Client: An arginine sits amid the strands of this site, offering both a charged tip and a long stem to pack against. The target is cystatin from Savagea: MKKWIIPLFILGTMFSVLFIQNQFSVEATIKKDELRVHRYYTLLQEEKWKEALELVHVDSKDASIDKKVEALQTSPASFTRYAIQQVEHLDGAHYYFIVHVTKEEDGIQNIYEDRVFVDEKTKKLSITSTDPNIALRSGEM

The starting nanobody is: EVQLVESGGGLVQTGDSLRLSCAASGSIFGIYFMAWFRQAPGKQRELVARVIGFVNKEYADFAKVRFTISRDTAKQTVYLQMSSLRPEDTAVYYCAVLQSRQYYWGQGTQVTVSS

The two are predicted to dock like this:
């Protein structure tokens, strides 16, 4: 009689190792994407409009990057500070960043929420915001 | 809460095309996952196609050749272009949004493909 017994403990250990390895890979990807988000907002703070907008996904129906840069040079989209608040998970593989952006407008500090998605393939950012003037610094109309 | 309204369903003949539309309204801020599902009588609801982010598109095997998903981000509207329709495509088609690990569903629109 041939006995092939795979100990349940060994099989459970293999699945646990694969799960842990997958978790580290996802966390490394999130950290790399987080650095891209920081780079975007840092470029905006440095008023490097073209470099910032090159990180953003541009819909073919949206205003060109050159037109957005021209508008920003005339009326800069300034903000006092930003902070990445958290990562919001859509499912096990997809997420976006919640970013708070503080602007001073007429002596009043207003806090806006940006939701930043990093495309898995192109690594371009897609940004939506509670700021009604987001269009100049995003790929959306 | 997100509200979804599907349109464009109907009765068509084998070989015809249809374009389904789904408009999202209400709490539509930051939607990055929109999809089409379908459910034939007596069957489980199944994914047809999804858009993840603004550009990443994924299709079920049966849809890869004949169906195209697209998204108008400014209007928060997702479309399903269905070509070369077959009787086995007869189903209720549902629009879906995934947000905060929870699906939000539309009412569905009936697509019926006759011989």
């Amino acid at each position: 009689m041939k006995k092939w017994i795979i100990p349940l403990f060994i099989l459970g250990t293999m699945f646990s190792v694969l799960f842990i390895q997958n978790q580290f890979s996802v966390e490394a990807t999130i950290k790399k994407d987080e650095l891209r988000v920081h780079r975007y907002y840092t470029l905006l703070q440095e008023e490097k409009w073209k470099e910032a907008l090159e990180l953003v996904h541009v819909d073919s129906k949206d205003a060109s990057i050159d037109k957005k840069v021209e508008a920003l040079q005339t009326s800069p989209a300034s903000f006092t500070r930003y902070a990445i608040q958290q990562v919001e998970h859509l499912d096990g593989a997809h997420y976006y960043f919640i970013v708070h952006v503080t602007k001073e407008e007429d002596g009043i500090q207003n806090i806006y929420e940006d939701r930043v998605f990093v495309d898995e393939k192109t690594k371009k950012l897609s940004i939506t915001s509670t700021d009604p003037n987001i269009a100049l610094r995003s790929g959306e109309m | 809460e997100v509200q979804l309204v599907e349109s464009g369903g109907g009765l068509v003949q084998t070989g015809d095309s249809l374009r389904l539309s789904c408009a999202a309204s209400g709490s539509i801020f930051g939607i990055y996952f929109m999809a089409w599902f379908r459910q034939a009588p007596g069957k489980q609801r199944e994914l047809v196609a999804r858009v993840i982010g603004f550009v990443n598109k994924e299709y079920a095997d049966f849809a890869k050749v004949r169906f195209t998903i697209s998204r108008d981000t400014a209007k928060q509207t997702v479309y399903l272009q269905m070509s070369s329709l077959r009787p086995e495509d007869t189903a209720v088609y549902y629009c879906a949004v995934l947000q905060s690990r929870q699906y939000y569903w539309g009412q569905g629109t009936q697509v019926t493909v006759s011989s």

Consultant: All structures and binding outcomes here are computed, not measured. Numbering runs sequentially along each chain, without an antibody scheme, and that target arginine is Arg115.

Client: Is it correct to say that Y32F+G53N outperforms the starting design?

Consultant: Incorrect; it is predicted to underperform. In CDR1, Tyr32 lies against target Tyr96 and Phe117 and hydrogen-bonds to the backbone of Arg115, Ser126 and Thr128. Phenylalanine removes its hydroxyl, while asparagine adds bulk in CDR2 near target Phe117. The candidate has no reliable pose, so the cause stays open.

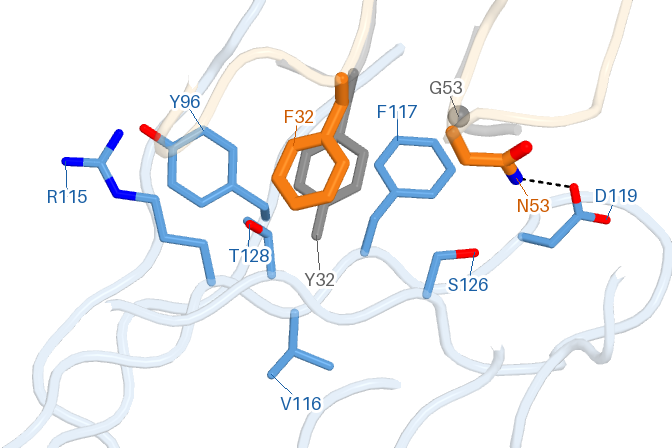
Y32F+G53N, with old side chains gray, new ones orange, and target residues including Tyr96, Arg115 and Phe117 blue. Throughout, dashed lines are the polar contacts of just the one model drawn; the text goes by what most predictions agree on, which may be fewer bonds.

Client: Does Y32F+F33Y leave binding unchanged?

Consultant: No, predicted binding goes up sharply, making this the current lead. Phe32 gives up the hydrogen bonds but adds packing against target Val116 and Thr128, suggesting that a nonpolar group suits this spot. Residue 33 still only grazes the target. In CDR3, Gln99 and Arg101 gain hydrogen bonds to target Tyr96 and Leu90, respectively. Neither replacement can take sole credit.

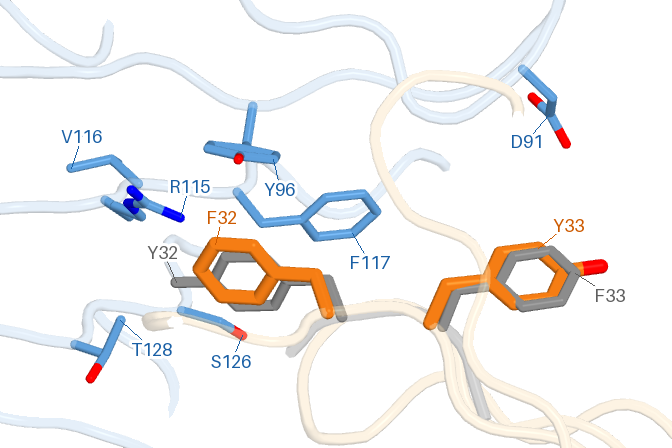
Y32F+F33Y beside target Asp91, Tyr96, Val116 and Phe117.

Client: How does F32L+S100G look for binding?

Consultant: Poor; modelled binding deteriorates. The smaller Leu32 no longer reaches target Val116, and glycine removes the CDR3 serine's hydrogen bond to target Glu88. Binder Phe29 also loses hold of target Arg115. Any of these losses could contribute.

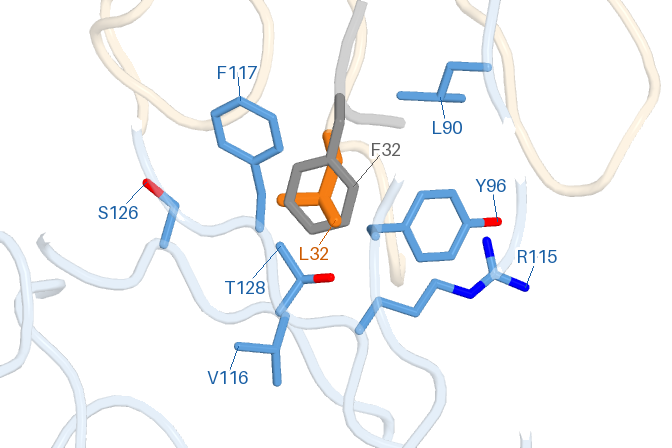
F32L among target Tyr96, Arg115, Val116 and Phe117.

Client: Does F29P+F32S+Y33W improve binding?

Consultant: No, it makes predicted binding far worse, leaving no dependable pose. The lead's Phe29 rests on target Arg115 and Thr128 through Thr130. Proline removes that ring and constrains CDR1, serine strips away another ring, and tryptophan enlarges residue 33. Together they probably disrupt the loop's fit.

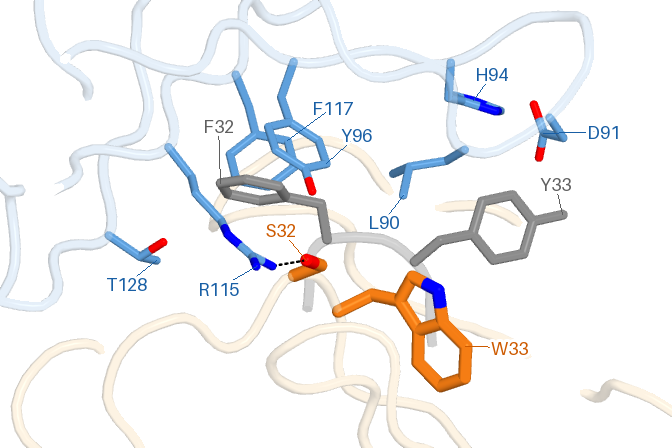
F32S+Y33W near target Asp91, His94, Tyr96 and Phe117.

Client: Is it correct that N56T+K57T+S100D outperforms the current lead?

Consultant: Incorrect; predicted performance is on par, so the lead stays. In CDR2, Thr56 turns a glancing contact with target Asp119 into a hydrogen bond, while residue 57 remains unengaged. Asp100 trades serine's bond to target Glu88 for a salt bridge with Arg115. Binder Gln99 and Arg101 lose their hydrogen bonds, perhaps cancelling the gains.

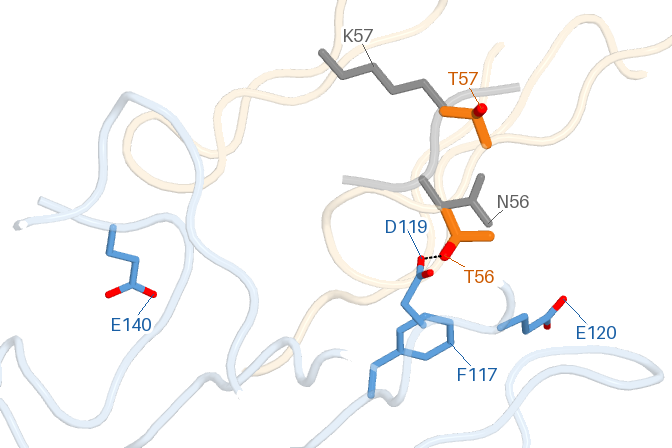
N56T+K57T with target Phe117, Asp119 and Glu120.

Client: Does N56T+S100D alone leave binding unchanged?

Consultant: Yes, essentially unchanged in the prediction, and it is not kept. Thr56 again bonds to target Asp119, Asp100 pairs with target Arg115, and binder Gln99 loses its bond. Restoring the binder's Lys57 evidently matters little.

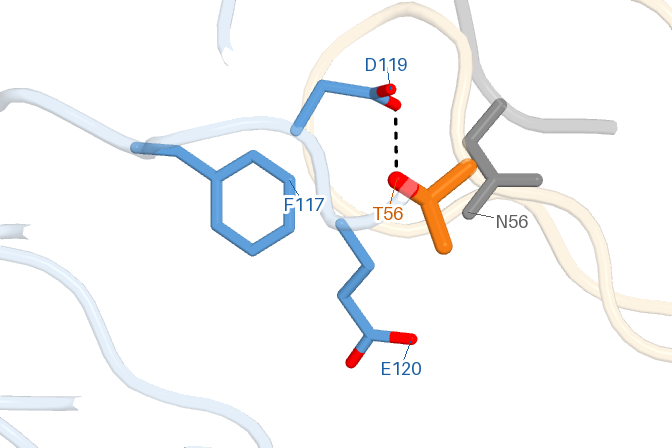
N56T beside target Phe117, Asp119 and Glu120.

Client: How does F29I+G30F look?

Consultant: Very poor; predicted binding deteriorates greatly, and no trustworthy pose emerges. Isoleucine replaces a well-packed ring with a branched chain. Binder Gly30 sits close to target Arg115 and Thr128, where phenylalanine may lack room, though either replacement could be responsible.

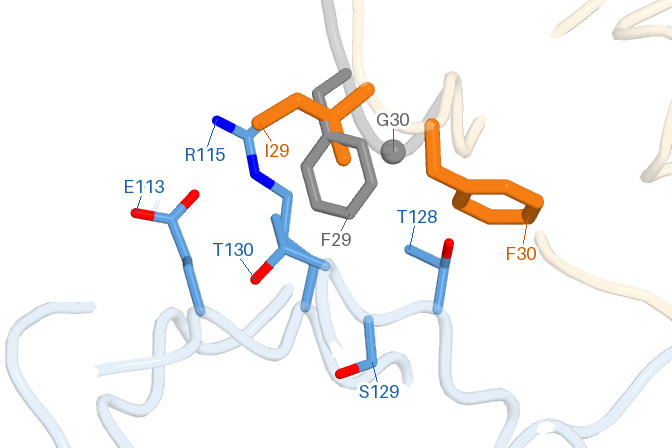
F29I+G30F laid onto the earlier design's pose, near target Arg115, Thr128 and Thr130.

Client: Does F29L+V55A improve binding?

Consultant: Yes, predicted binding improves, and this becomes the current lead. Leu29 keeps the backbone hydrogen bond to target Arg115 and most of the packing, losing Thr130. In CDR2, Ala55 only brushes target His57, which valine packed against. These lighter contacts do not explain the gain.

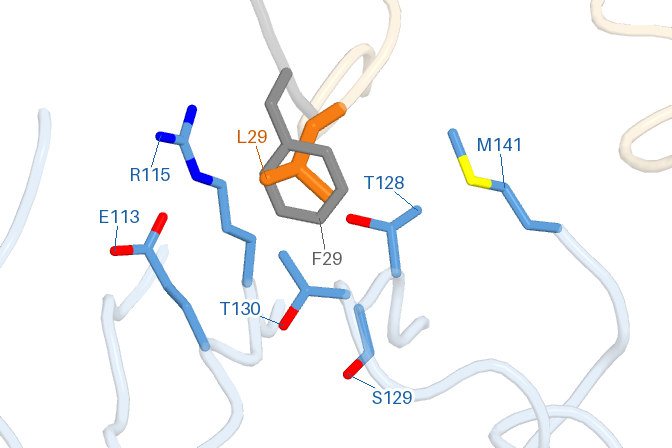
F29L with target Arg115, Thr128, Ser129 and Thr130.

Client: Is it correct that F32L+F54L outperforms this new lead?

Consultant: Incorrect; it is expected to underperform. Leu32 loses target Arg115 and Val116. In CDR2, residue 54 keeps target His57 but leaves Ser126 and Thr128 for Asp59 and Gly139, and the binder shifts. Removing both rings may loosen its seat on the strands.

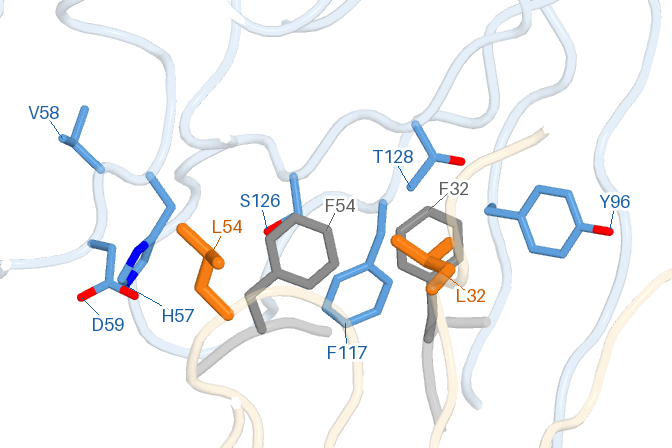
F32L+F54L among target His57, Asp59, Phe117 and Ser126.

Client: Does Y33P+K57R leave binding unchanged?

Consultant: No, computed binding goes down steeply, with no convincing pose. Tyr33 only skims target Leu90, Asp91 and His94, as binder Lys57 does target Lys121. Since arginine preserves the charge, proline distorting the backbone beside binder Phe32 is a plausible, unproven cause.

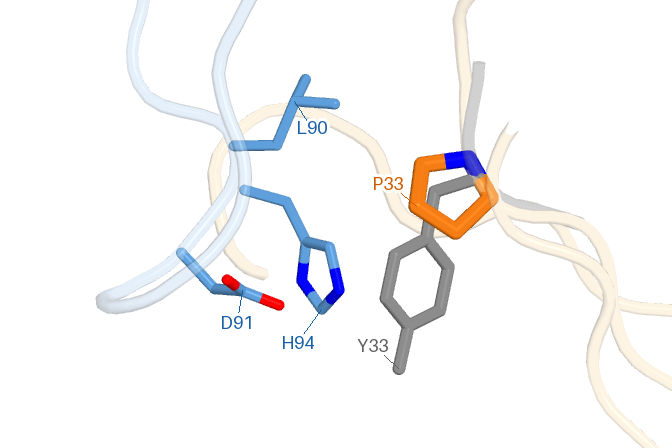
Y33P near target Leu90, Asp91 and His94.

Client: How does L29F+K57T+Q99K look?

Consultant: Poor; predicted binding weakens. Phe29 regains target Thr130 but lacks the backbone bond to Arg115. Lys99 loses glutamine's hydrogen bond to target Tyr96, and neither it nor binder Thr57 finds a lasting partner. The lost bonds may outweigh the added contacts.

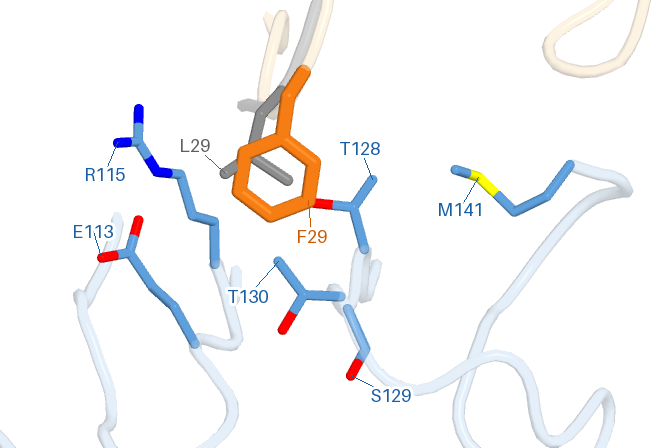
L29F beside target Arg115, Thr128 and Thr130.

Client: Does F32I+A55R improve binding?

Consultant: No, it's predicted to be roughly neutral, so the lead stands. Ile32 keeps much of the hydrophobic packing but loses target Val116 and Ser126. The long Arg55 leans on target His57 and bonds to the backbone of Val58. As the binder shifts, its Gly30 gains backbone bonds, possibly compensating.

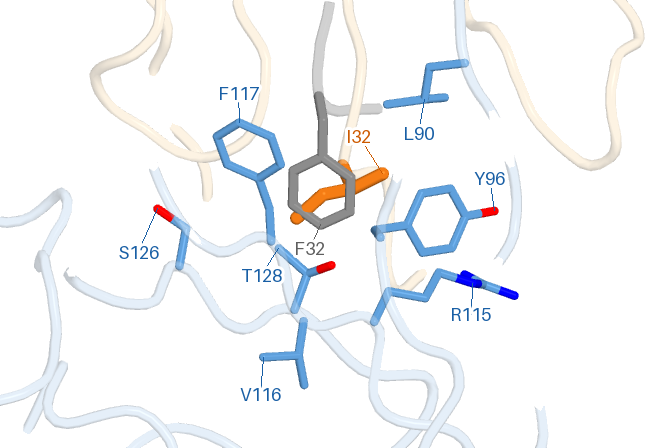
F32I among target Tyr96, Arg115, Phe117 and Thr128.

Client: Is it correct that L98T+S100D outperforms the current lead?

Consultant: Incorrect; it underperforms in the prediction. In CDR3, Leu98 packs against target Leu90 and Asp91, whereas the shorter, polar threonine hardly reaches Leu90. Residue 100 goes from faint contacts to a salt bridge with target Arg115, but binder Leu29 loses its packing. S100D appears in neutral candidates earlier, so suspicion falls on L98T.

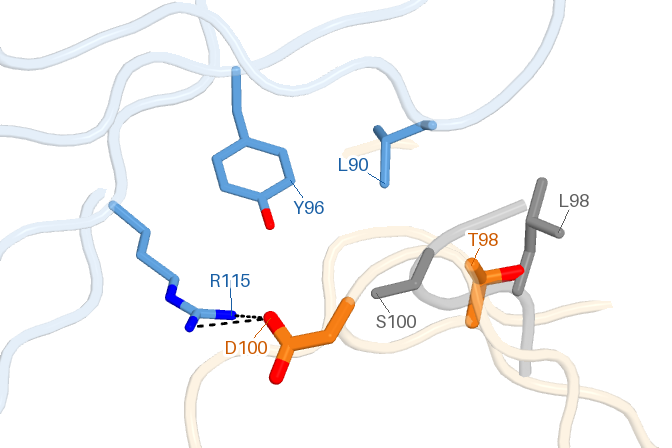
L98T+S100D with the old binder laid onto the new pose, near target Leu90, Tyr96 and Arg115.

Client: Does G53Y+F54H leave binding unchanged?

Consultant: No, predicted binding goes far down. Tyr53 reaches much further than glycine, covering target Ser126 through Thr128 and bonding to Glu140. However, the more polar His54 retains little of phenylalanine's packing on target His57, Ser126 and Thr128, and CDR1 loses contacts on that strand. Tyrosine may be displacing its neighbours.

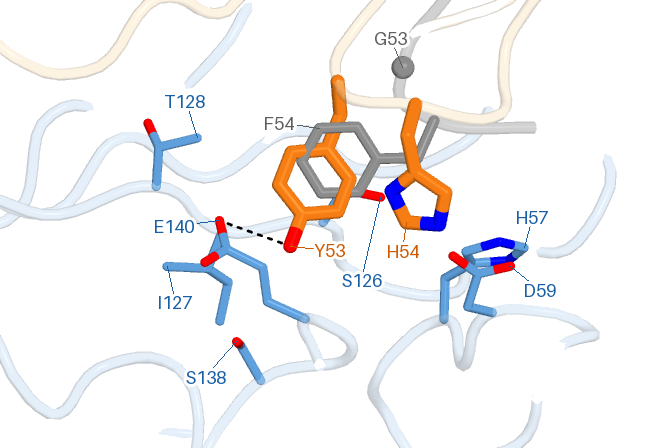
G53Y+F54H beside target His57, Ser126, Thr128 and Glu140.

Client: How does L29F+F32L+N56Y look?

Consultant: Promising: predicted binding improves, and it becomes the current lead. Where asparagine made only fleeting contact, Tyr56 spreads across target His94, Phe117 and Asp119 through Lys121, hydrogen-bonding to Glu120. Phe29 forms backbone bonds with target Thr128 and Ser129, and Leu32 keeps all its target partners except Val116. L29F and F32L each appear in weaker candidates, so Tyr56 is the likeliest contributor, though it is never isolated.

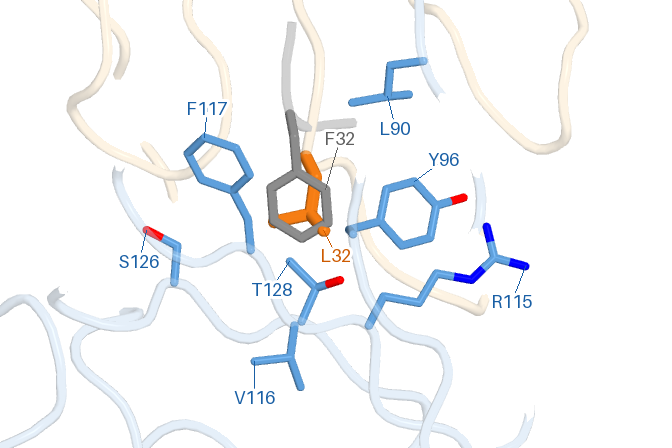
F32L with target Tyr96, Arg115, Phe117 and Ser126.

Client: Which design is best overall?

Consultant: That last candidate, predicted to bind far better than the start, with a confidently modelled interface. It carries Y32L+F33Y+V55A+N56Y: EVQLVESGGGLVQTGDSLRLSCAASGSIFGILYMAWFRQAPGKQRELVARVIGFAYKEYADFAKVRFTISRDTAKQTVYLQMSSLRPEDTAVYYCAVLQSRQYYWGQGTQVTVSS

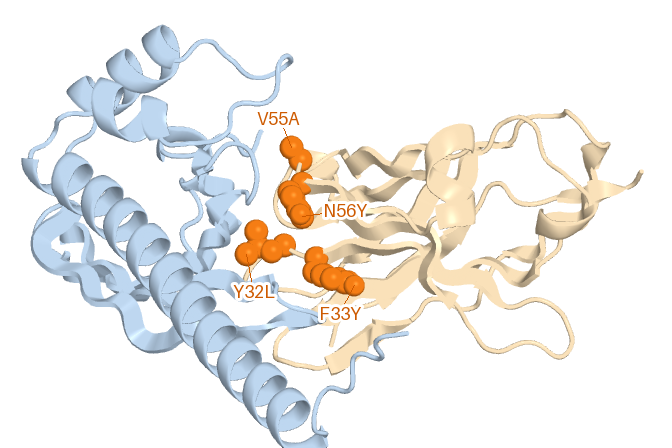
The final complex, with the target pale blue, the binder pale orange, and side chains that differ from the start as orange spheres.

Client: So what does this target want from a binder?

Consultant: The predictions favor hydrophobic packing across its strands, supported by polar bonds. In CDR1, that means phenylalanine or leucine at 29 against target Arg115, and a sizeable nonpolar side chain at 32 against target Tyr96 and Phe117, with the best choice depending on accompanying replacements. In CDR2, they favor Ile52 on target His94 and Phe117, Phe54 by target His57 and Ser126, and Tyr56 reaching target Glu120. Binder Leu98 covers target Leu90, while binder Tyr33, Arg50 and Tyr103 supply polar partners for target Asp91.

They disfavor proline in CDR1, larger residues in place of the binder's Gly30 and Gly53, and smaller polar residues at binder positions 32, 54 and 98, although each warning comes from combined replacements. Adding a salt bridge to target Arg115 brings no predicted gain in these candidates, so preserving the packing around it looks the better choice.